# A minibinder against a Sphingomonas YdhG-like protein

The starting design was an 83-residue minibinder that met its target, a YdhG-like domain-containing protein from Sphingomonas, mainly through its first strand and second helix.

Target sequence: MCGGTLSGDIAARLADARRLVRAAWPGAVERSLKRSEGQTFLYAASATGAAVLRLVVDPPNLILHFAEGVRLSDPLCLLQGEGRRGRYICLGSPRIRDDGDVSALIHAAVAGMEPGG

Starting binder: MKPRLAGIIQVKDEKGKLKYVIVAGNLPITDKNLPKLQEIIKKYKAKFLKIEDGFHYWEVETLDNAFDFITDLERLVAELNKQ

Modelled complex:
């Protein structure tokens, strides 16, 4: 899906992506799961809440997942996937014009959260 | 109370085929929730791999199914935490 580099480029892009999510959603609680084969960062409203979005790191891929992505307004048609609920974007996609495109999707996901679940 | 953690790892099998492994920690599997869990497993064709260090591992064939599987798992656990 995402053609990519297996080198330090993915590490730098991960750092940028984590910074972008924190800027777009300052109240997010970030949790991580790391294994020798890959890493996922989870973002939720609380330490025990379900993830609203995830960064999935498994070189050469860096994927931003929106757990309820089917509900998101996506006027630029950036979201991928055919799942029942979730949608995702590949952060290396040439369809992404700048960081603002990604931030807009994050803001929409946060605005659409159900309080108390 | 332990935080829930659920992530997705891409792996290749011995033949180079891309697979998606879901790793879920602190998953409270009980007689009460087992039927719902089994429904979710069947819906996404998740294949149980192992339990290691308190984490359950499943294999799923597609990225779409992997993401929806993990989302349904977290929603099930969230329902249990409200009770």
């Amino acid at each position: 899906m995402c053609g990519g580099t297996l080198s330090g480029d993915i590490a730098a892009r991960l750092a940028d992506a984590r910074r972008l999510v924190r800027a777009a959603w300052p109240g997010a609680v970030e949790r991580s799961l790391k294994r020798s084969e890959g890493q996922t960062f989870l973002y939720a409203a609380s330490a025990t809440g379900a993830a609203v979005l995830r960064l999935v790191v498994d070189p050469p891929n860096l994927i931003l997942h929106f757990a309820e992505g089917v509900r998101l307004s996506d006027p630029l048609c950036l979201l991928q996937g055919e799942g029942r609920r979730g949608r995702y974007i590949c952060l290396g996609s040439p369809r992404i014009r700048d960081d603002g495109d990604v931030s807009a999707l994050i803001h929409a996901a946060v605005a659409g959260m159900e309080p108390g679940g | 109370m332990k935080p829930r953690l659920a992530g997705i790892i891409q792996v290749k099998d011995e033949k180079g085929k891309l697979k998606y492994v879901i790793v879920a920690g602190n998953l409270p599997i009980t007689d009460k929730n087992l039927p719902k869990l089994q429904e979710i497993i069947k819906k996404y064709k998740a294949k149980f791999l192992k339990i290691e260090d308190g984490f359950h591992y499943w294999e799923v064939e597609t990225l779409d199914n992997a993401f929806d599987f993990i989302t349904d798992l977290e929603r099930l656990v969230a329902e249990l935490n409200k009770q």

Strand 1 made backbone hydrogen bonds to the target, while helix 2 lay across the target's sheet and reached the loop carrying target R84 and R85. Nothing was tested at the bench: all structures and effects on binding are model predictions. Each round mutated the reference, the best design so far, and was compared with it.

## Helix 2 and the N-terminus

The first round made I70R in helix 2, where the isoleucine had packed against target R54. The variant ranked far lower and could not be placed confidently on the target. Repulsion between the two arginines was a plausible cause.

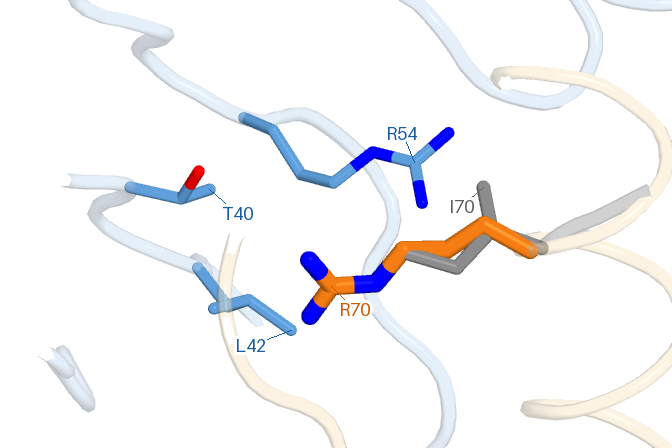
I70R near target T40, L42 and R54, with the old side chain gray, the new one orange and target residues blue. Here and below, any dashes link polar atoms that lie close in one sampled model; a bond that most other predictions lack is treated as absent in the text.

M1A and P3D changed two N-terminal residues that had no lasting hold on the target. The ranking was essentially unchanged, and the reference stayed. Neither replacement found a steady partner.

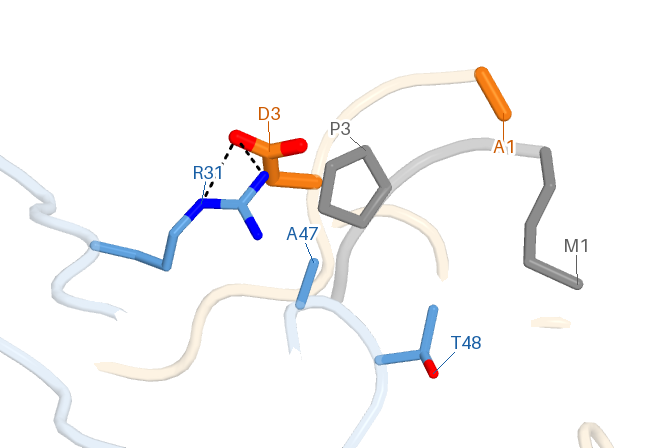
M1A and P3D with target R31, A47 and T48.

Next, R4M replaced a loop arginine hydrogen-bonded to the backbone of target T48, and F67K replaced a helix 2 ring nestled among target V56, I63, H65 and Y88. By the model, this design was far less likely to bind, and its pose was uncertain. I suspected the lysine, a charge in a largely hydrophobic site, but the mutations were not separated.

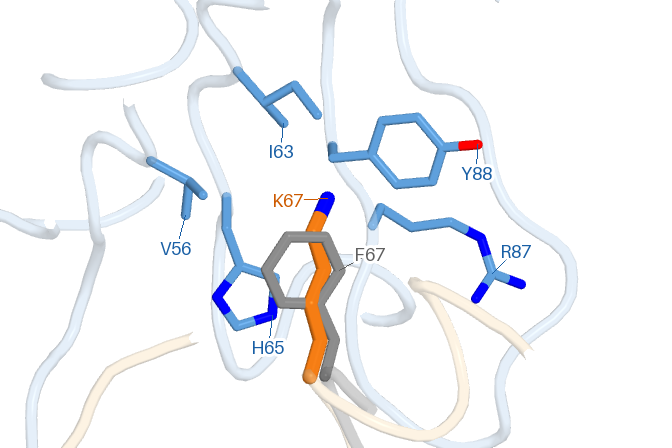
F67K, laid onto the earlier design's pose, with target V56, I63, H65, R87 and Y88.

## The far end of helix 2

Binder R75 formed a salt bridge with target E68 but also pressed against the like-charged target R85. Mutating it to lysine, R75K, left predicted binding about the same. The lysine kept both the attraction and the repulsion.

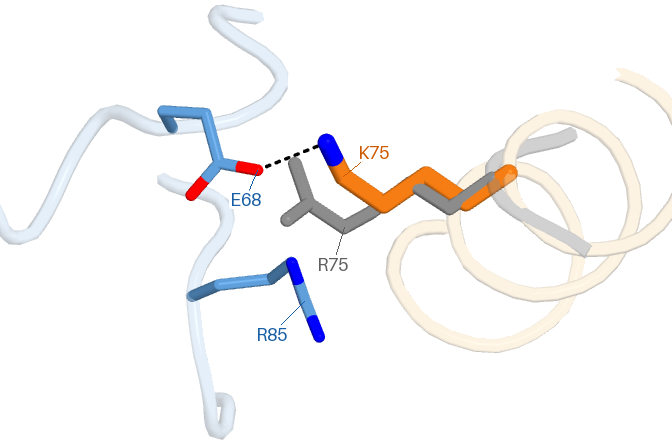
R75K with target E68 and R85.

R75I took the charge away from that same spot between target E68 and R85. It too ranked level with the reference. The isoleucine packed on target R85, as did binder T71, and losing the salt bridge may have been offset by relieving the repulsion.

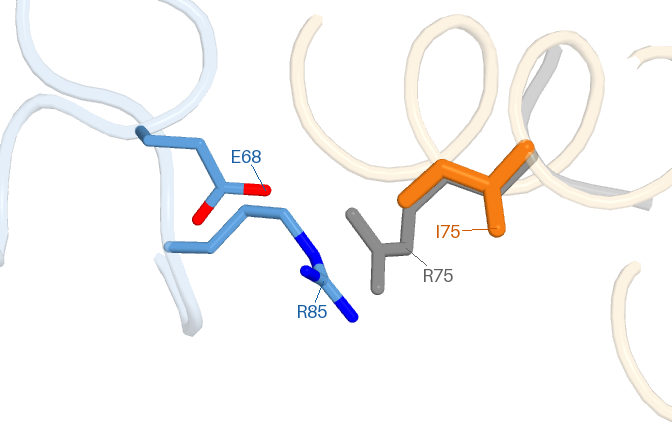
R75I with target E68 and R85.

R75Y tried an aromatic ring in the arginine's place. This was predicted to boost binding and became the reference. The tyrosine packed on target A50 and hydrogen-bonded to target E68, apparently satisfying the acid without bringing a positive charge near target R85.

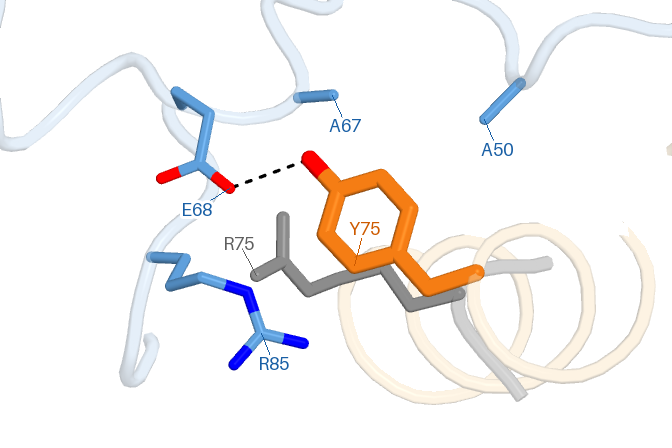
R75Y with target A50, A67, E68 and R85.

Y75E then replaced that tyrosine, while Y44F removed the hydroxyl from a helix 1 residue resting on target R84. The pair ranked far lower. Binder F44 only grazed target R84, and E75 traded the tyrosine's contacts for a salt bridge to target R85. New contacts from binder A6, T71 and D72 did not compensate. An acid near target E68 may have been unfavorable, though either mutation could have contributed.

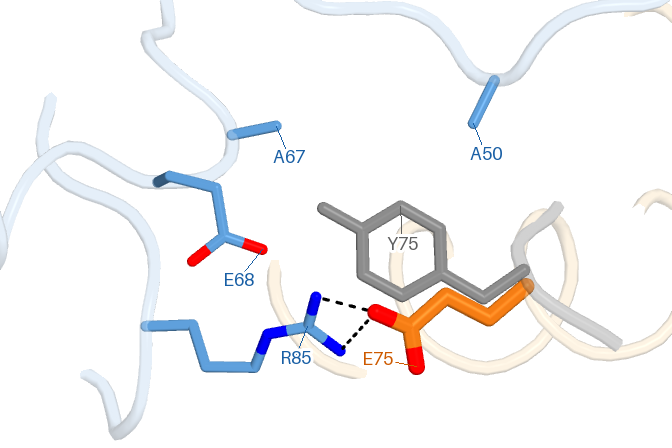
Y75E with target A50, A67, E68 and R85.

## Strand 1 and the face of helix 2

In strand 1, A6S altered a residue in faint contact with target T40, L42 and R54, and Q10R one that packed on target D58. The model judged the result more likely to bind, and both were carried forward. Binder S6 stayed marginal, whereas R10 added a salt bridge to target D58 and a hydrogen bond to the backbone of target P59. Binder T71 also gained a hydrogen bond to target R54. The new charge pair was the likeliest explanation, though it was not isolated.

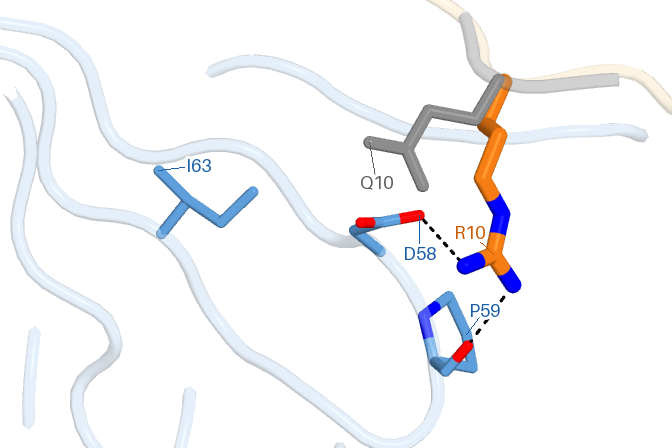
Q10R with target D58, P59 and I63.

S6W enlarged that lightly engaged serine, and L63F enlarged a helix 2 leucine lying against target Y88. Together they were predicted to diminish binding. The tryptophan gained little contact. Binder F63 reached target I63 and Y88, but binder F67 lost both and packed on target R54 instead, and binder F55 left target L33. The added bulk seemed to disturb existing packing.

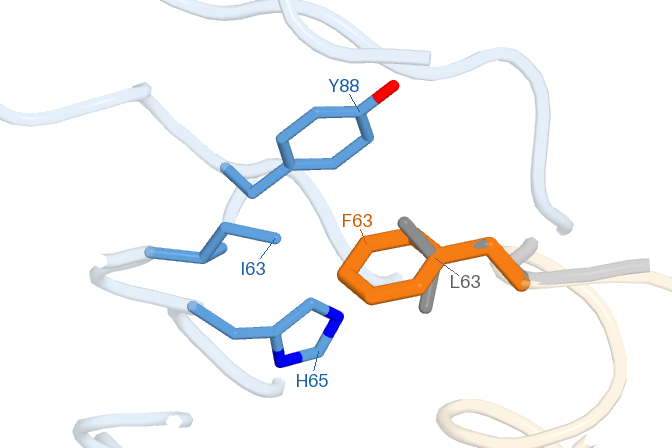
L63F with target I63, H65 and Y88.

M1L and I70K changed residues that now just brushed target T48 and R54, respectively. The ranking fell sharply, and the model could not settle on a pose. Although M1L was also present, the resemblance to I70R suggested that a positive charge was unwelcome beside target R54.

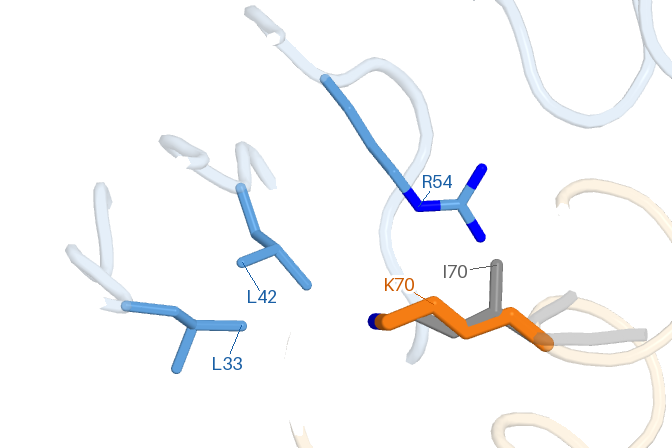
I70K with target L33, L42 and R54.

T71S trimmed a methyl group from the helix 2 threonine hydrogen-bonded to target R54. This variant ranked lower. The serine kept the bond, so the contacts did not explain the drop.

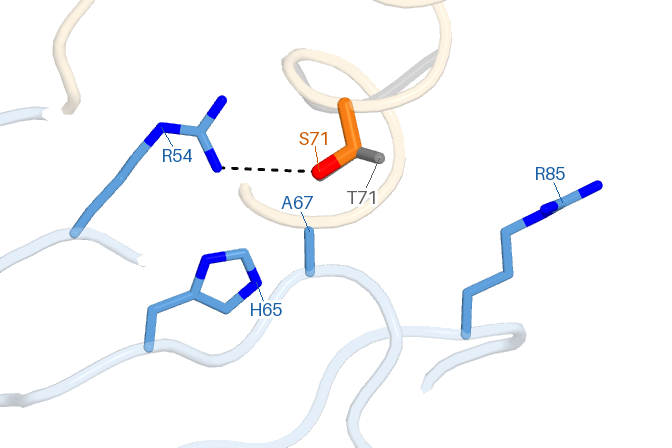
T71S with target R54, H65, A67 and R85.

L5Q put a polar side chain in strand 1, where leucine had packed on target R31. Predicted binding hardly moved, and the leucine stayed. The glutamine hydrogen-bonded to the backbone of target S32, perhaps an even trade.

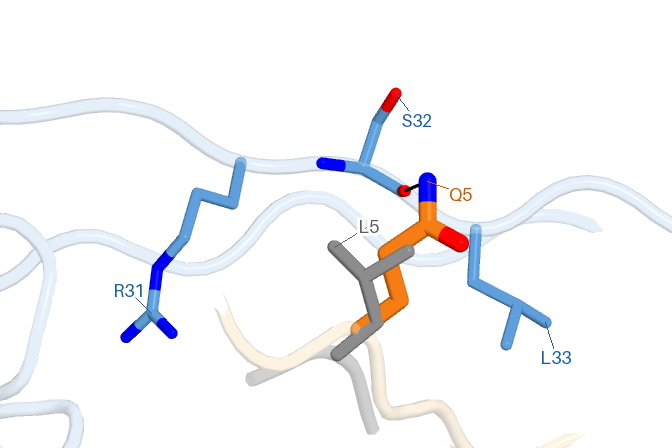
L5Q with target R31, S32 and L33.

R4V replaced the arginine whose backbone now bonded to target R31, and I70M replaced the isoleucine skimming target R54. The design was far more likely to bind, by the model, and became the reference. Binder V4 kept the backbone bond, M70 packed on target R54, and P3 settled against target T48. Methionine, flexible and uncharged, may have fitted along the arginine better than branched isoleucine. Removing a positive charge near target R31 could also have helped, and the two effects could not be told apart.

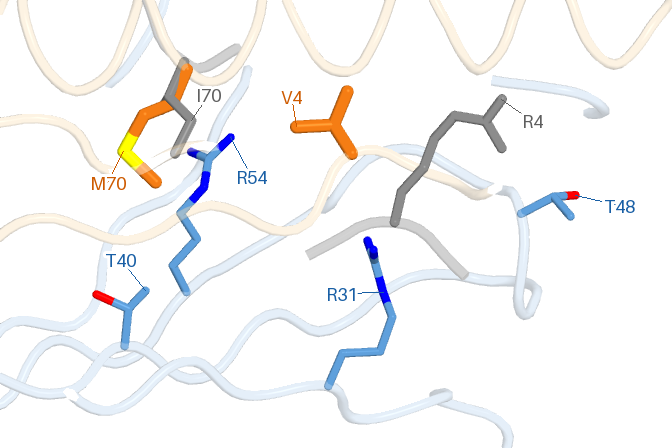
R4V and I70M with target R31, T40, T48 and R54.

## The target loop from G81 to G86

F55L shortened a strand 4 residue packed on target L33. With it came D64R, at a helix 2 aspartate that lay against target G81, E82 and G83 and hydrogen-bonded to the E82 backbone. A large loss of binding was predicted. Binder R64 made a salt bridge to target E82 but gave up the backbone bond and glycine contacts, while binder L55 and L5 both lost target L33. Lost close fit at either site probably outweighed the new charge pair.

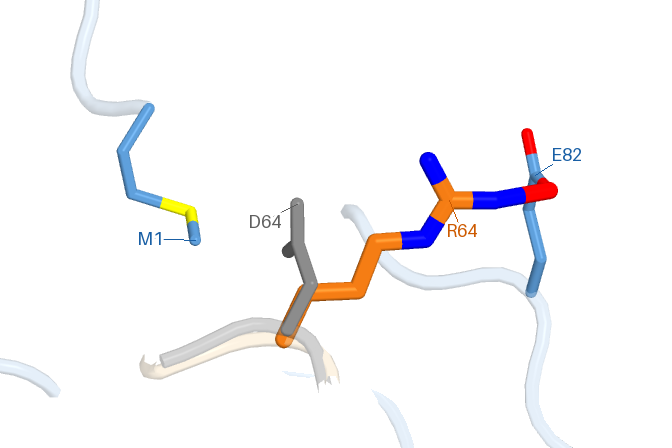
D64R with target M1 and E82, the old binder laid onto the new pose.

D68V removed a helix 2 carboxylate that hydrogen-bonded to the backbone of target R84, R85 and G86. On its own, it ranked far lower. The valine scarcely reached target G83, and the binder shifted, gaining contacts through S6 and R10 but losing others through P3, V23 and K43. The aspartate had probably anchored the loop by accepting bonds from its amides, which valine's side chain cannot do.

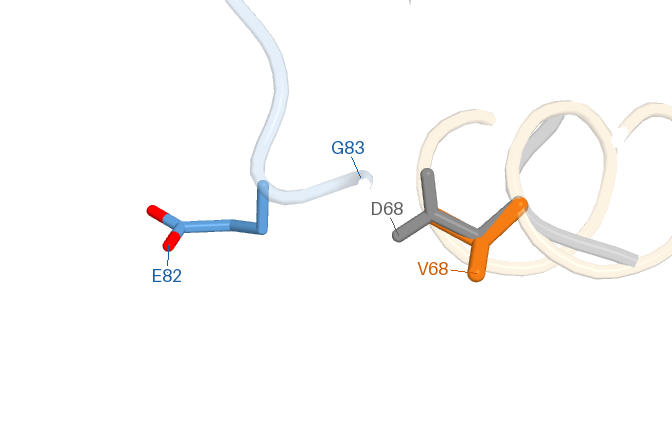
D68V with target E82 and G83, the old binder laid onto the new pose.

K43E reversed the charge of a helix 1 lysine that packed on target R84 and lay near target R85. The model saw no real difference, so the lysine was retained. The glutamate did form a salt bridge with target R84, but such pairs often yield little when water competes for them.

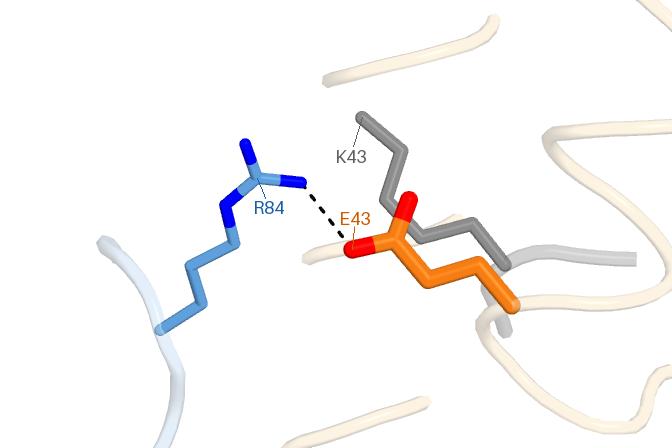
K43E with target R84.

## Strand 2

Y20W enlarged a strand 2 tyrosine that had no consistent target contact. It ranked higher and was kept. The tryptophan packed on target D58, the partner of binder R10, so its larger ring probably extended that patch. Binder K43 also no longer sat close to target R85.

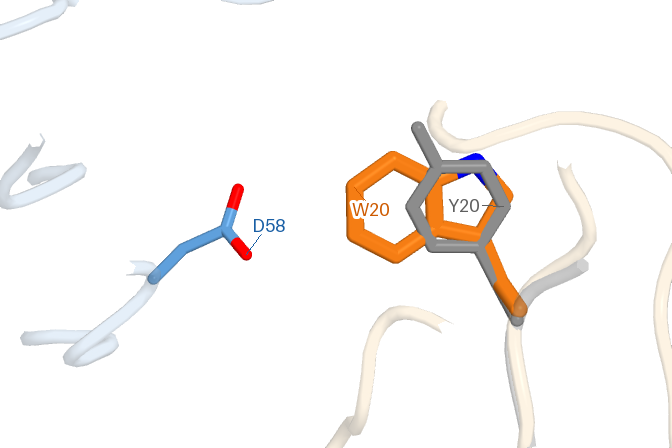
Y20W with target D58.

## What the target wants

The best design carried R4V, A6S, Q10R, Y20W, I70M and R75Y. It ranked far higher than the start, with a confidently predicted interface.

Final binder: MKPVLSGIIRVKDEKGKLKWVIVAGNLPITDKNLPKLQEIIKKYKAKFLKIEDGFHYWEVETLDNAFDFMTDLEYLVAELNKQ

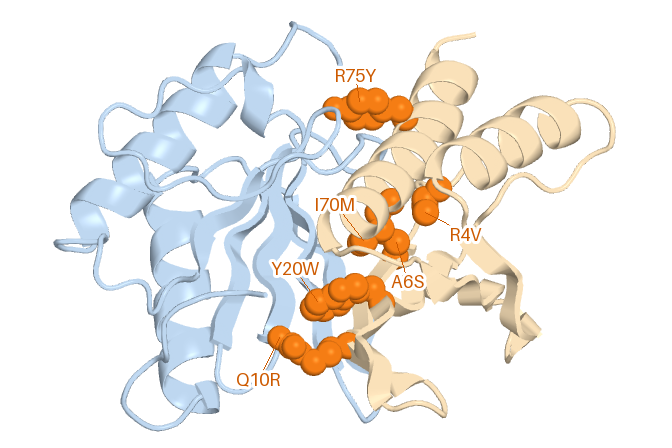
The final complex, with the target pale blue, the binder pale orange and side chains that differ from the start as orange spheres.

The predictions favored a binder that kept strand 1 bonded to the target and helix 2 seated on its sheet. The clearest anchor was binder D68, whose carboxylate gripped the backbone of target R84 to G86. Evidence from paired mutations also supported keeping binder F67 in its hydrophobic site, L63 beside it, D64 against the target loop and F55 on target L33.

Around target R54, the model preferred uncharged binder residues at 70 and 71: methionine (tested with V4) and threonine. It favored binder Y75 for combining packing with a hydrogen bond to target E68, and binder R10 (tested with S6) and W20 around target D58. The changes tried at binder positions 1, 3, 5 and 43 mattered little where they could be judged.

The predictions argued against a positive charge at binder position 70 and, less directly, against lysine at 67 or extra bulk at 6 and 63. A new salt bridge was not enough in itself, particularly when it replaced close packing or backbone hydrogen bonds.